A protein face that mixes exposed hydrocarbon with charged side chains poses an awkward problem. A binder must cover the greasy patches closely, yet any charge it buries loses contact with water and needs a polar partner in return. The target here, the plasmid stabilization system protein ParE from Epilithonimonas, offered such a face, mostly helical and bordered by a strand.

Target sequence: MEIEIVWTDRAEKGLFKTIEYLKSNWTKKEILRLEDNIHKFIERIKLQPSLYPKTIRFKHLHKGMVDENNYIVYKINPKKKQIVIINFRDGKQKSIY

The starting binder was an antibody Fv: VH: EVKLEESGGGLVQPGGSMKLSCATSGFKFRDYNMDWVRQSPEKGLEWVAEIRDGLHRGATYYAESVKGRFTISRDDSKRRVYLQMNTLRAEDTGIYYCTGGEGFIHWFQYWGQGTLVTVSA VL: DVVMTQTPLSLPVSLGNQASISCRSSQSLLFDNGNNYLHWYLQKPGQSPKLLIYKASNRFSGVPDRFSGSGSGTDFTLKISRVEAEDLGVYFCSQDFDWAITFGSGTKLEIK

All structures and binding outcomes below were computed, and none came from an experiment. The prefixes H: and L: mark the antibody's heavy and light chains, numbered sequentially along each, and residues without a prefix belong to the target. Each step mutated the best design so far, called the template, and was compared with it.

## Step 1: H:Arg57 and L:Phe97

H:Arg57 to Gly was paired with L:Phe97 to Tyr. The arginine, in CDR-H2, formed a salt bridge with Asp9 and lay against Phe16, while the phenylalanine, in CDR-L3, rested on Lys29.

The variant was a poorer predicted binder and was dropped. It could not be placed reliably on the target, so its contacts were unknown. Glycine removes a side chain and loosens a loop, but the tyrosine could also have been responsible.

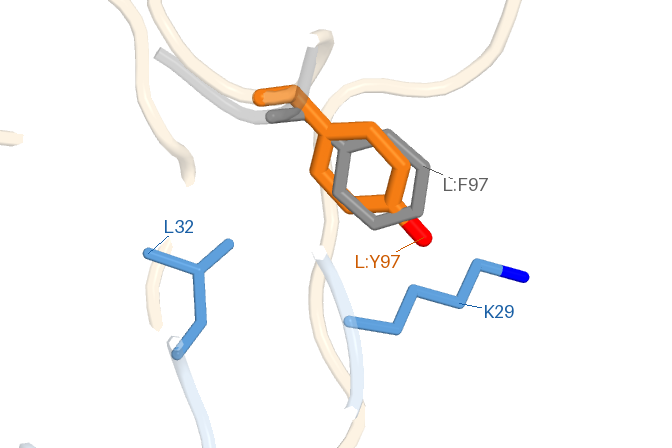
L:Phe97 to Tyr near Lys29 and Leu32, with the old side chain in gray, the new one in orange and target residues in blue. These views use one predicted model apiece and draw its polar contacts as dashes; only those that persist from model to model count as bonds in the text.

## Step 2: H:Leu55 and H:His56

Two CDR-H2 neighbors grew, H:Leu55 to Phe and H:His56 to Trp. The leucine touched Trp7, Glu12 and Leu15, and the histidine hydrogen-bonded to Glu35.

Predicted affinity fell, and the starting design remained the template. Again no trustworthy binding arrangement emerged. Two larger rings side by side may have crowded a loop already close to the target.

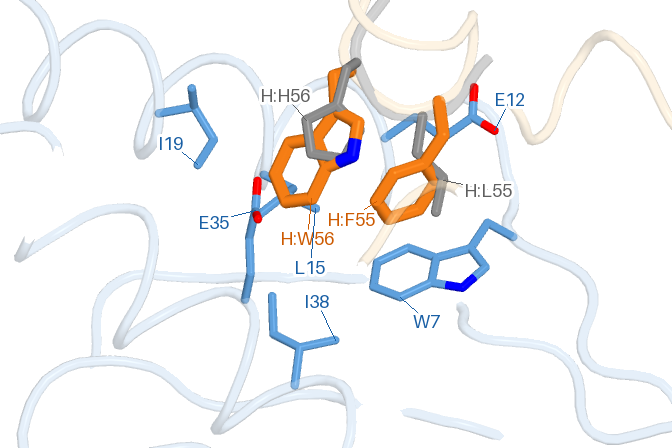
H:Leu55 to Phe and H:His56 to Trp, with Trp7, Glu12, Leu15, Ile19, Glu35 and Ile38.

## Step 3: H:Glu102 and L:Asp96

This step combined H:Glu102 to His with L:Asp96 to Asn. The CDR-H3 glutamate had no lasting target contact, and the CDR-L3 aspartate made a backbone hydrogen bond with Lys28.

Predicted binding was essentially unchanged, and neither mutation was kept. H:His102 also stayed clear of the target, L:Asn96 still hydrogen-bonded to Lys28, and L:Trp99 lost touch with Lys23. Neither negative charge appeared essential.

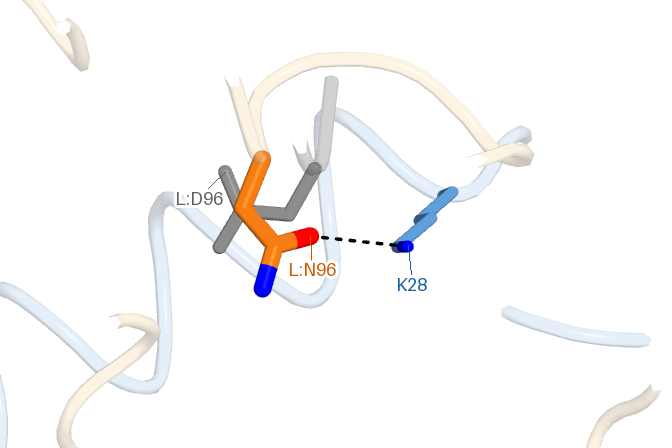
L:Asp96 to Asn beside Lys28.

## Step 4: H:Gly54

The single mutation H:Gly54 to Phe added a ring to CDR-H2, where glycine had only grazed Glu12.

Predicted affinity held level, so the template stayed. The ring settled against Glu12, and H:Phe104 reached Ile42. However, the salt bridges from H:Arg30 to Glu12 and from H:Arg57 to Asp9 disappeared, as did the contact of H:Tyr61 with Lys23. The gains and losses may have cancelled.

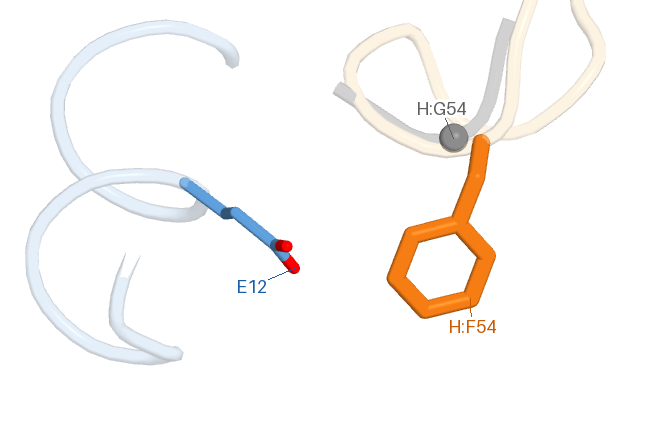
H:Gly54 to Phe beside Glu12.

## Step 5: H:Gly54 and L:Phe97

H:Gly54 to Tyr came with L:Phe97 to Leu. The glycine skimmed Glu12, and the phenylalanine lay against Lys29.

The pair was predicted to boost binding greatly and became the template. H:Tyr54 covered Glu12, and L:Leu97 kept the Lys29 contact. The gains and losses elsewhere in step 4 recurred, but now L:Phe31 also touched Glu30 and L:Asn33 touched Arg33. The smaller leucine may have let the light chain settle closer, or the tyrosine hydroxyl may have suited the polar surroundings. Their contributions could not be separated.

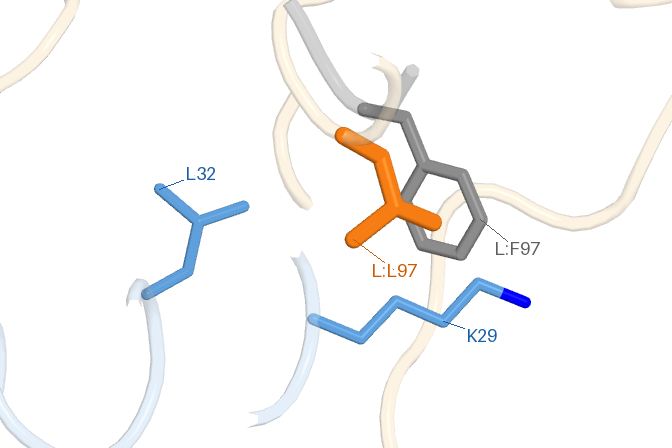
L:Phe97 to Leu near Lys29 and Leu32.

## Step 6: H:His106

H:His106 to Thr shortened a CDR-H3 residue that leaned on Leu32 and hydrogen-bonded to Glu35.

This mutation was predicted to diminish binding and was discarded. Threonine hardly reached Leu32 and made no bond to Glu35. H:Phe104 also left Ile42, and new salt bridges from H:Arg57 to Asp9 and Glu12 did not make up the difference. Histidine probably suited this spot because its ring both covers hydrocarbon and offers a hydrogen bond donor.

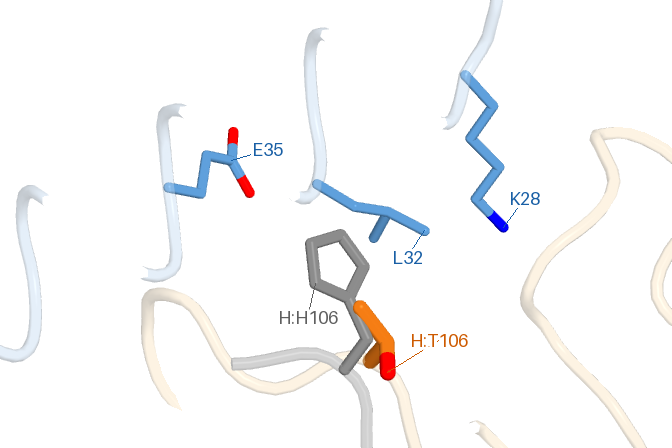
H:His106 to Thr, with Lys28, Leu32 and Glu35.

## Step 7: H:Ile105 and L:Asp96

H:Ile105 to Leu was joined by L:Asp96 to Thr. The CDR-H3 isoleucine touched His39, and the aspartate had its backbone hydrogen bond with Lys28.

Predicted affinity rose, and both mutations entered the template. The new residues kept those same contacts, while L:Asn33 left Arg33 and L:Tyr37 left Asp36, so the contacts did not explain the gain. A better fit of leucine or a lower cost of burying neutral threonine were both possible.

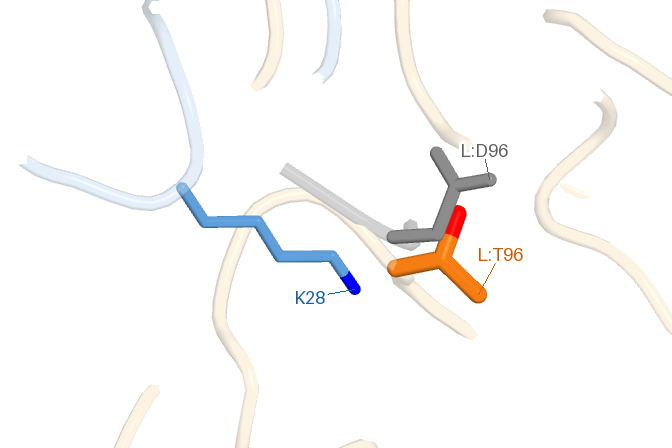
L:Asp96 to Thr beside Lys28.

## Step 8: H:His56 and L:Tyr37

The mutations were H:His56 to Asn and L:Tyr37 to Ile. The histidine touched Ile19 and bonded to Glu35, and the CDR-L1 tyrosine rested on Leu32.

The result was a much poorer predicted binder, which was set aside. H:Asn56 only brushed Phe16, Ile19 and Glu35, and L:Ile37 had no stable contact. The antibody shifted on the target, losing the salt bridge from H:Lys28 to Glu4 and the contact of H:Phe104 with Trp7, although H:Arg57 gained salt bridges. Both replacements were probably too short to reach their partners.

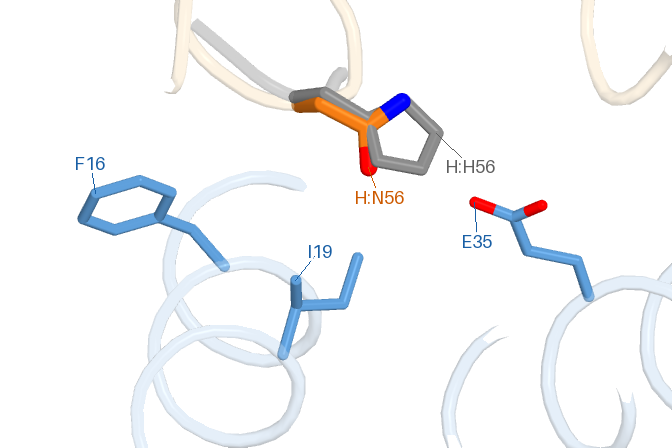
H:His56 to Asn, with Phe16, Ile19 and Glu35.

## Step 9: H:Ala59 and L:Phe31

H:Ala59 to Pro accompanied L:Phe31 to Tyr. The CDR-H2 alanine lay just within reach of Lys23, and the CDR-L1 phenylalanine sat against Lys29 and Arg33.

Predicted affinity fell sharply, leaving the template in place. The modelled complex was too uncertain to interpret. Proline could have distorted the backbone, or the added hydroxyl could have lacked room.

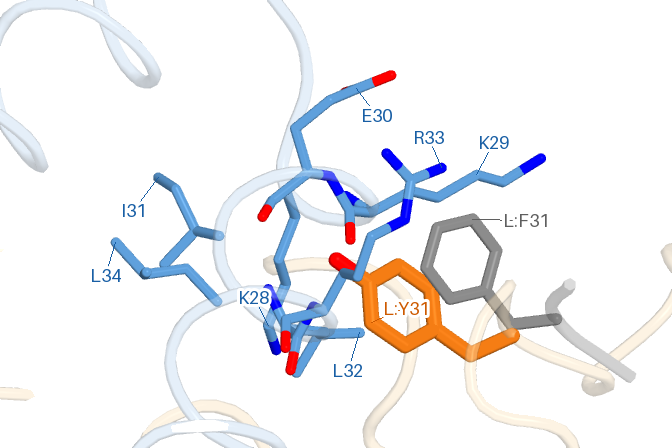
L:Phe31 to Tyr laid onto the template's pose, with the target stretch from Lys28 to Leu34.

## Step 10: L:Asn35 and L:Thr96

L:Asn35 to Lys and L:Thr96 to Glu each introduced a charge. The CDR-L1 asparagine lightly touched Asp36, and the threonine made the backbone bond with Lys28.

Together they were predicted to diminish binding, and they were not retained. L:Lys35 ended up near Lys40, L:Glu96 showed only the existing backbone bond, and H:Leu55 lost Leu15. Repulsion between the lysines was a plausible cause, a reminder that aiming a charge at one residue also exposes it to the neighbors.

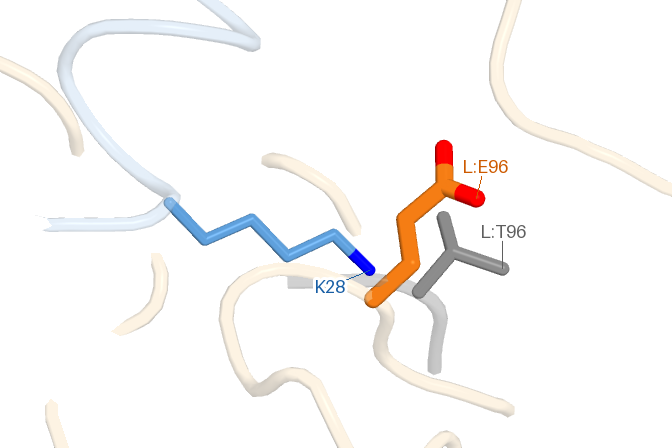
L:Thr96 to Glu beside Lys28.

## Step 11: L:Phe31

L:Phe31 to Leu, made alone, replaced the ring that lay against Lys29 and Arg33.

This variant was a better predicted binder and became the template. Leucine kept both contacts, L:Tyr37 regained its contact and hydrogen bond with Asp36, and H:His106 reached Lys28. Lysine and arginine have hydrocarbon stems, and a compact leucine may have covered them while letting nearby residues approach more closely.

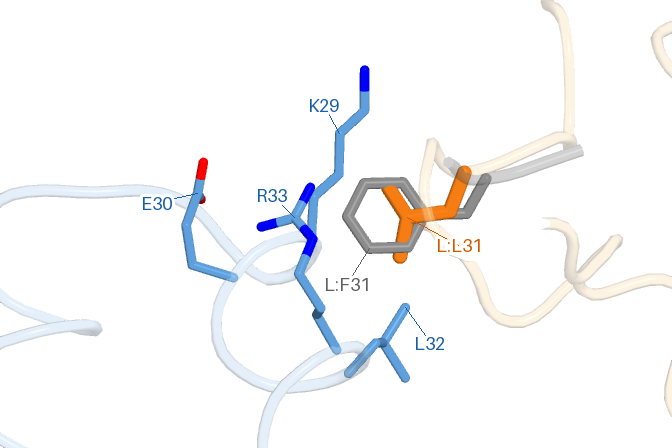
L:Phe31 to Leu, with Lys29, Glu30, Leu32 and Arg33.

## Step 12: H:Leu105 and L:Leu31

H:Leu105 to Phe was combined with the reversal L:Leu31 to Phe. The first leucine touched His39, and the second touched Lys29 and Arg33.

A large drop in predicted affinity ruled the pair out. Both rings kept those partners, but L:Tyr37 lost its bond to Asp36, H:Phe104 left Ile42, and H:His56 lay less closely against Glu35. Undoing step 11 probably accounted for part of the loss, and bulk at H:105 may have added to it.

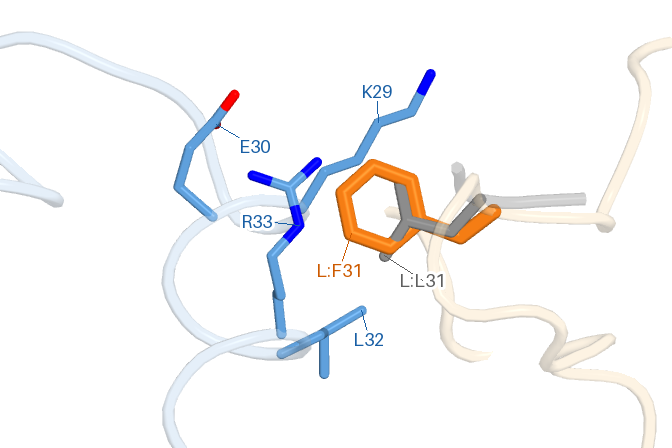
L:Leu31 to Phe, with Lys29, Glu30, Leu32 and Arg33.

## Step 13: H:Arg52

H:Arg52 to Lys kept the positive charge of a CDR-H2 residue that formed a salt bridge with Glu35.

Predicted binding scarcely moved, and arginine was retained. Lysine made no persistent target contact, L:Trp99 gained Ile31, and H:His106 left Lys28. The salt bridge seemed dispensable, perhaps because H:His56 and H:His106 still bonded to Glu35.

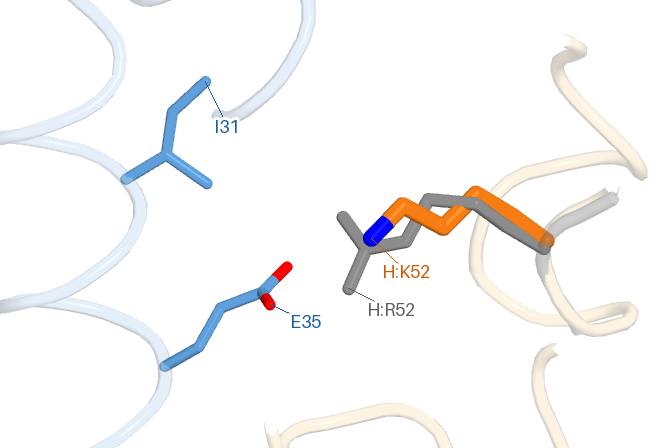
H:Arg52 to Lys near Ile31 and Glu35.

## Step 14: L:Leu97

L:Leu97 to Thr put a smaller, polar side chain where leucine rested on Lys29.

The variant was a comparable predicted binder and was not adopted. Threonine only skirted Lys28, Lys29 and Leu32. L:Leu31 traded Arg33 for Leu32, and H:Phe104 left Ile42. Close packing at L:97 apparently mattered little.

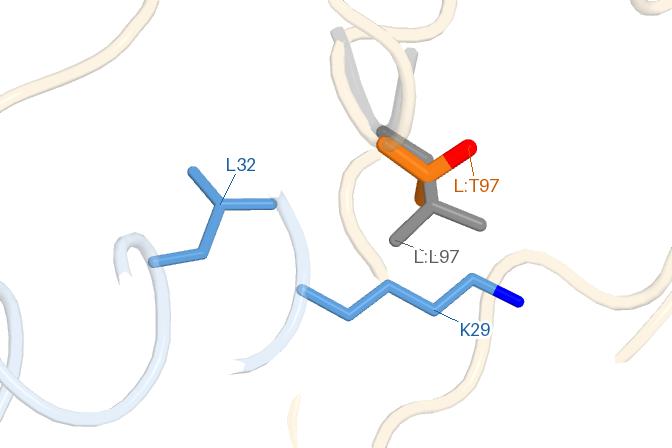
L:Leu97 to Thr near Lys29 and Leu32.

## Step 15: L:Leu31 and L:Tyr37

CDR-L1 received L:Leu31 to Trp and L:Tyr37 to Met. The leucine touched Lys29 and Arg33, while the tyrosine touched Leu32 and Asp36 and hydrogen-bonded to the latter.

Predicted affinity fell, so the template stood. Tryptophan lay across Leu32, Arg33 and Asp36 instead of reaching Lys29, and methionine kept only Leu32. Losing the hydroxyl, or placing a large ring beside Asp36, may have left that carboxylate poorly satisfied.

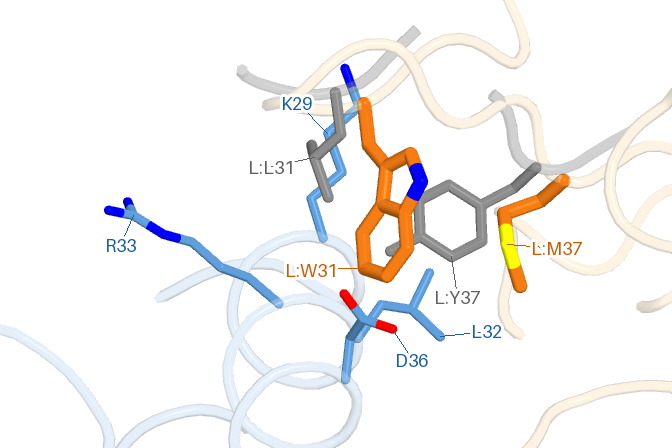
L:Leu31 to Trp and L:Tyr37 to Met, with Lys29, Leu32, Arg33 and Asp36.

## Step 16: H:His56 and L:Leu31

H:His56 to Phe was paired with L:Leu31 to Phe. The histidine touched Ile19 and hydrogen-bonded to Glu35, and the leucine covered Lys29 and Arg33.

The combination was predicted to diminish binding severely and was dropped. H:Phe56 lay against Ile19 and Glu35 but could offer no hydrogen bond. L:Phe31 added Leu32, yet the contacts gained in step 11 vanished. Covering a carboxylate with a nonpolar ring probably compounded the cost of the reversal.

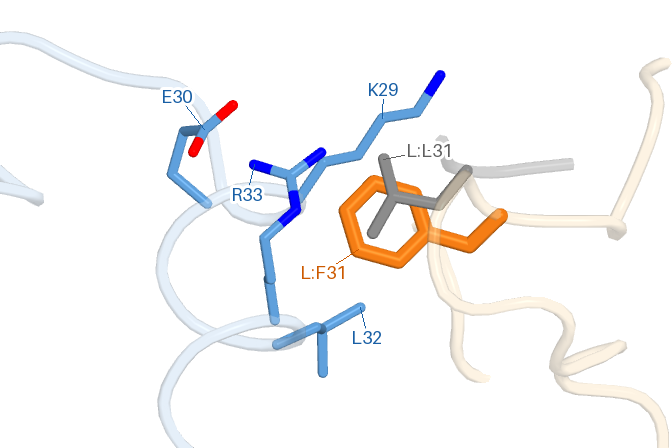
L:Leu31 to Phe among Lys29, Glu30, Leu32 and Arg33.

## Step 17: L:Thr96

L:Thr96 to Ile removed the hydroxyl from the residue that made a backbone hydrogen bond with Lys28.

Predicted affinity stayed about the same, and threonine remained. Isoleucine preserved the bond and reached Leu32, while H:Phe104 left Ile42, H:His106 left Lys28 and L:Leu31 left Arg33. The hydroxyl appeared unnecessary, as expected for a bond made through the backbone.

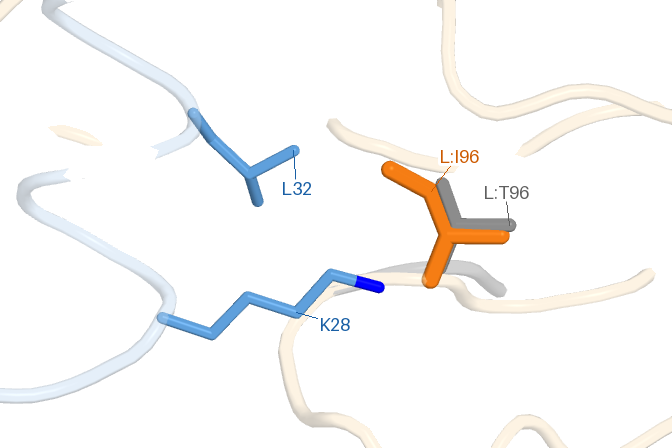
L:Thr96 to Ile near Lys28 and Leu32.

## What the predictions favor

The best design was the template from step 11, a far better predicted binder than the start, with a confidently modelled interface. It carried H:Gly54 to Tyr, H:Ile105 to Leu, L:Phe31 to Leu, L:Asp96 to Thr and L:Phe97 to Leu.

Final sequence: VH: EVKLEESGGGLVQPGGSMKLSCATSGFKFRDYNMDWVRQSPEKGLEWVAEIRDYLHRGATYYAESVKGRFTISRDDSKRRVYLQMNTLRAEDTGIYYCTGGEGFLHWFQYWGQGTLVTVSA VL: DVVMTQTPLSLPVSLGNQASISCRSSQSLLLDNGNNYLHWYLQKPGQSPKLLIYKASNRFSGVPDRFSGSGSGTDFTLKISRVEAEDLGVYFCSQTLDWAITFGSGTKLEIK

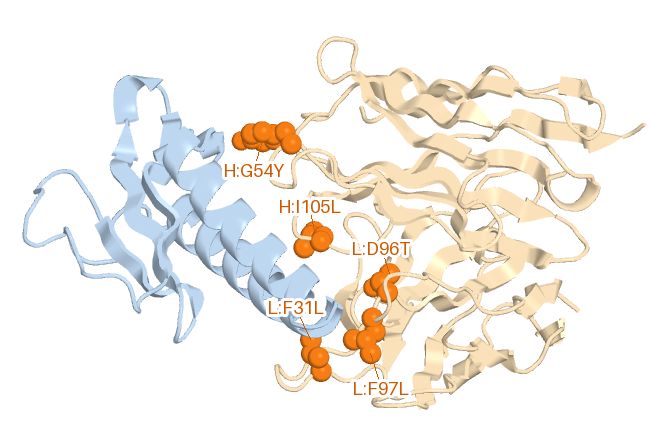
The whole final complex, with the target in pale blue, the binder in pale orange and the side chains that differ from the start as orange spheres.

The predictions favored hydrophobic cover from the heavy chain, with H:Leu55 and H:Phe104 over Trp7 and Leu15, and the latter extending to Ile38 and Ile42. H:Tyr54 lay over Glu12 and H:Leu105 against His39, though neither mutation was tested alone.

The acidic residues were best served by rings that can donate hydrogen bonds: H:His56 and H:His106 for Glu35, and L:Tyr37 for Asp36. The evidence was most direct for H:His106, since the other two were replaced only in paired mutations. Salt bridges from H:Lys28 to Glu4, L:Asp32 to Arg33 and L:Lys55 to Asp36 were present but never tested by mutation, while the one from H:Arg52 seemed optional.

Along Lys29 and Arg33, the predictions favored a compact aliphatic residue at L:31. Lys28 was held by backbone bonds from L:96 and L:Asp98 and by the ring of L:Trp99. Threonine and isoleucine served about equally at L:96, as did leucine and threonine at L:97.

The predictions argued against aromatic rings at L:31 and against shortening H:His106. With less certainty, they also disfavored removing the donors at H:56 and L:37, enlarging H:55 or H:105, placing glycine at H:57 or proline at H:59, and bringing a positive charge near Lys40.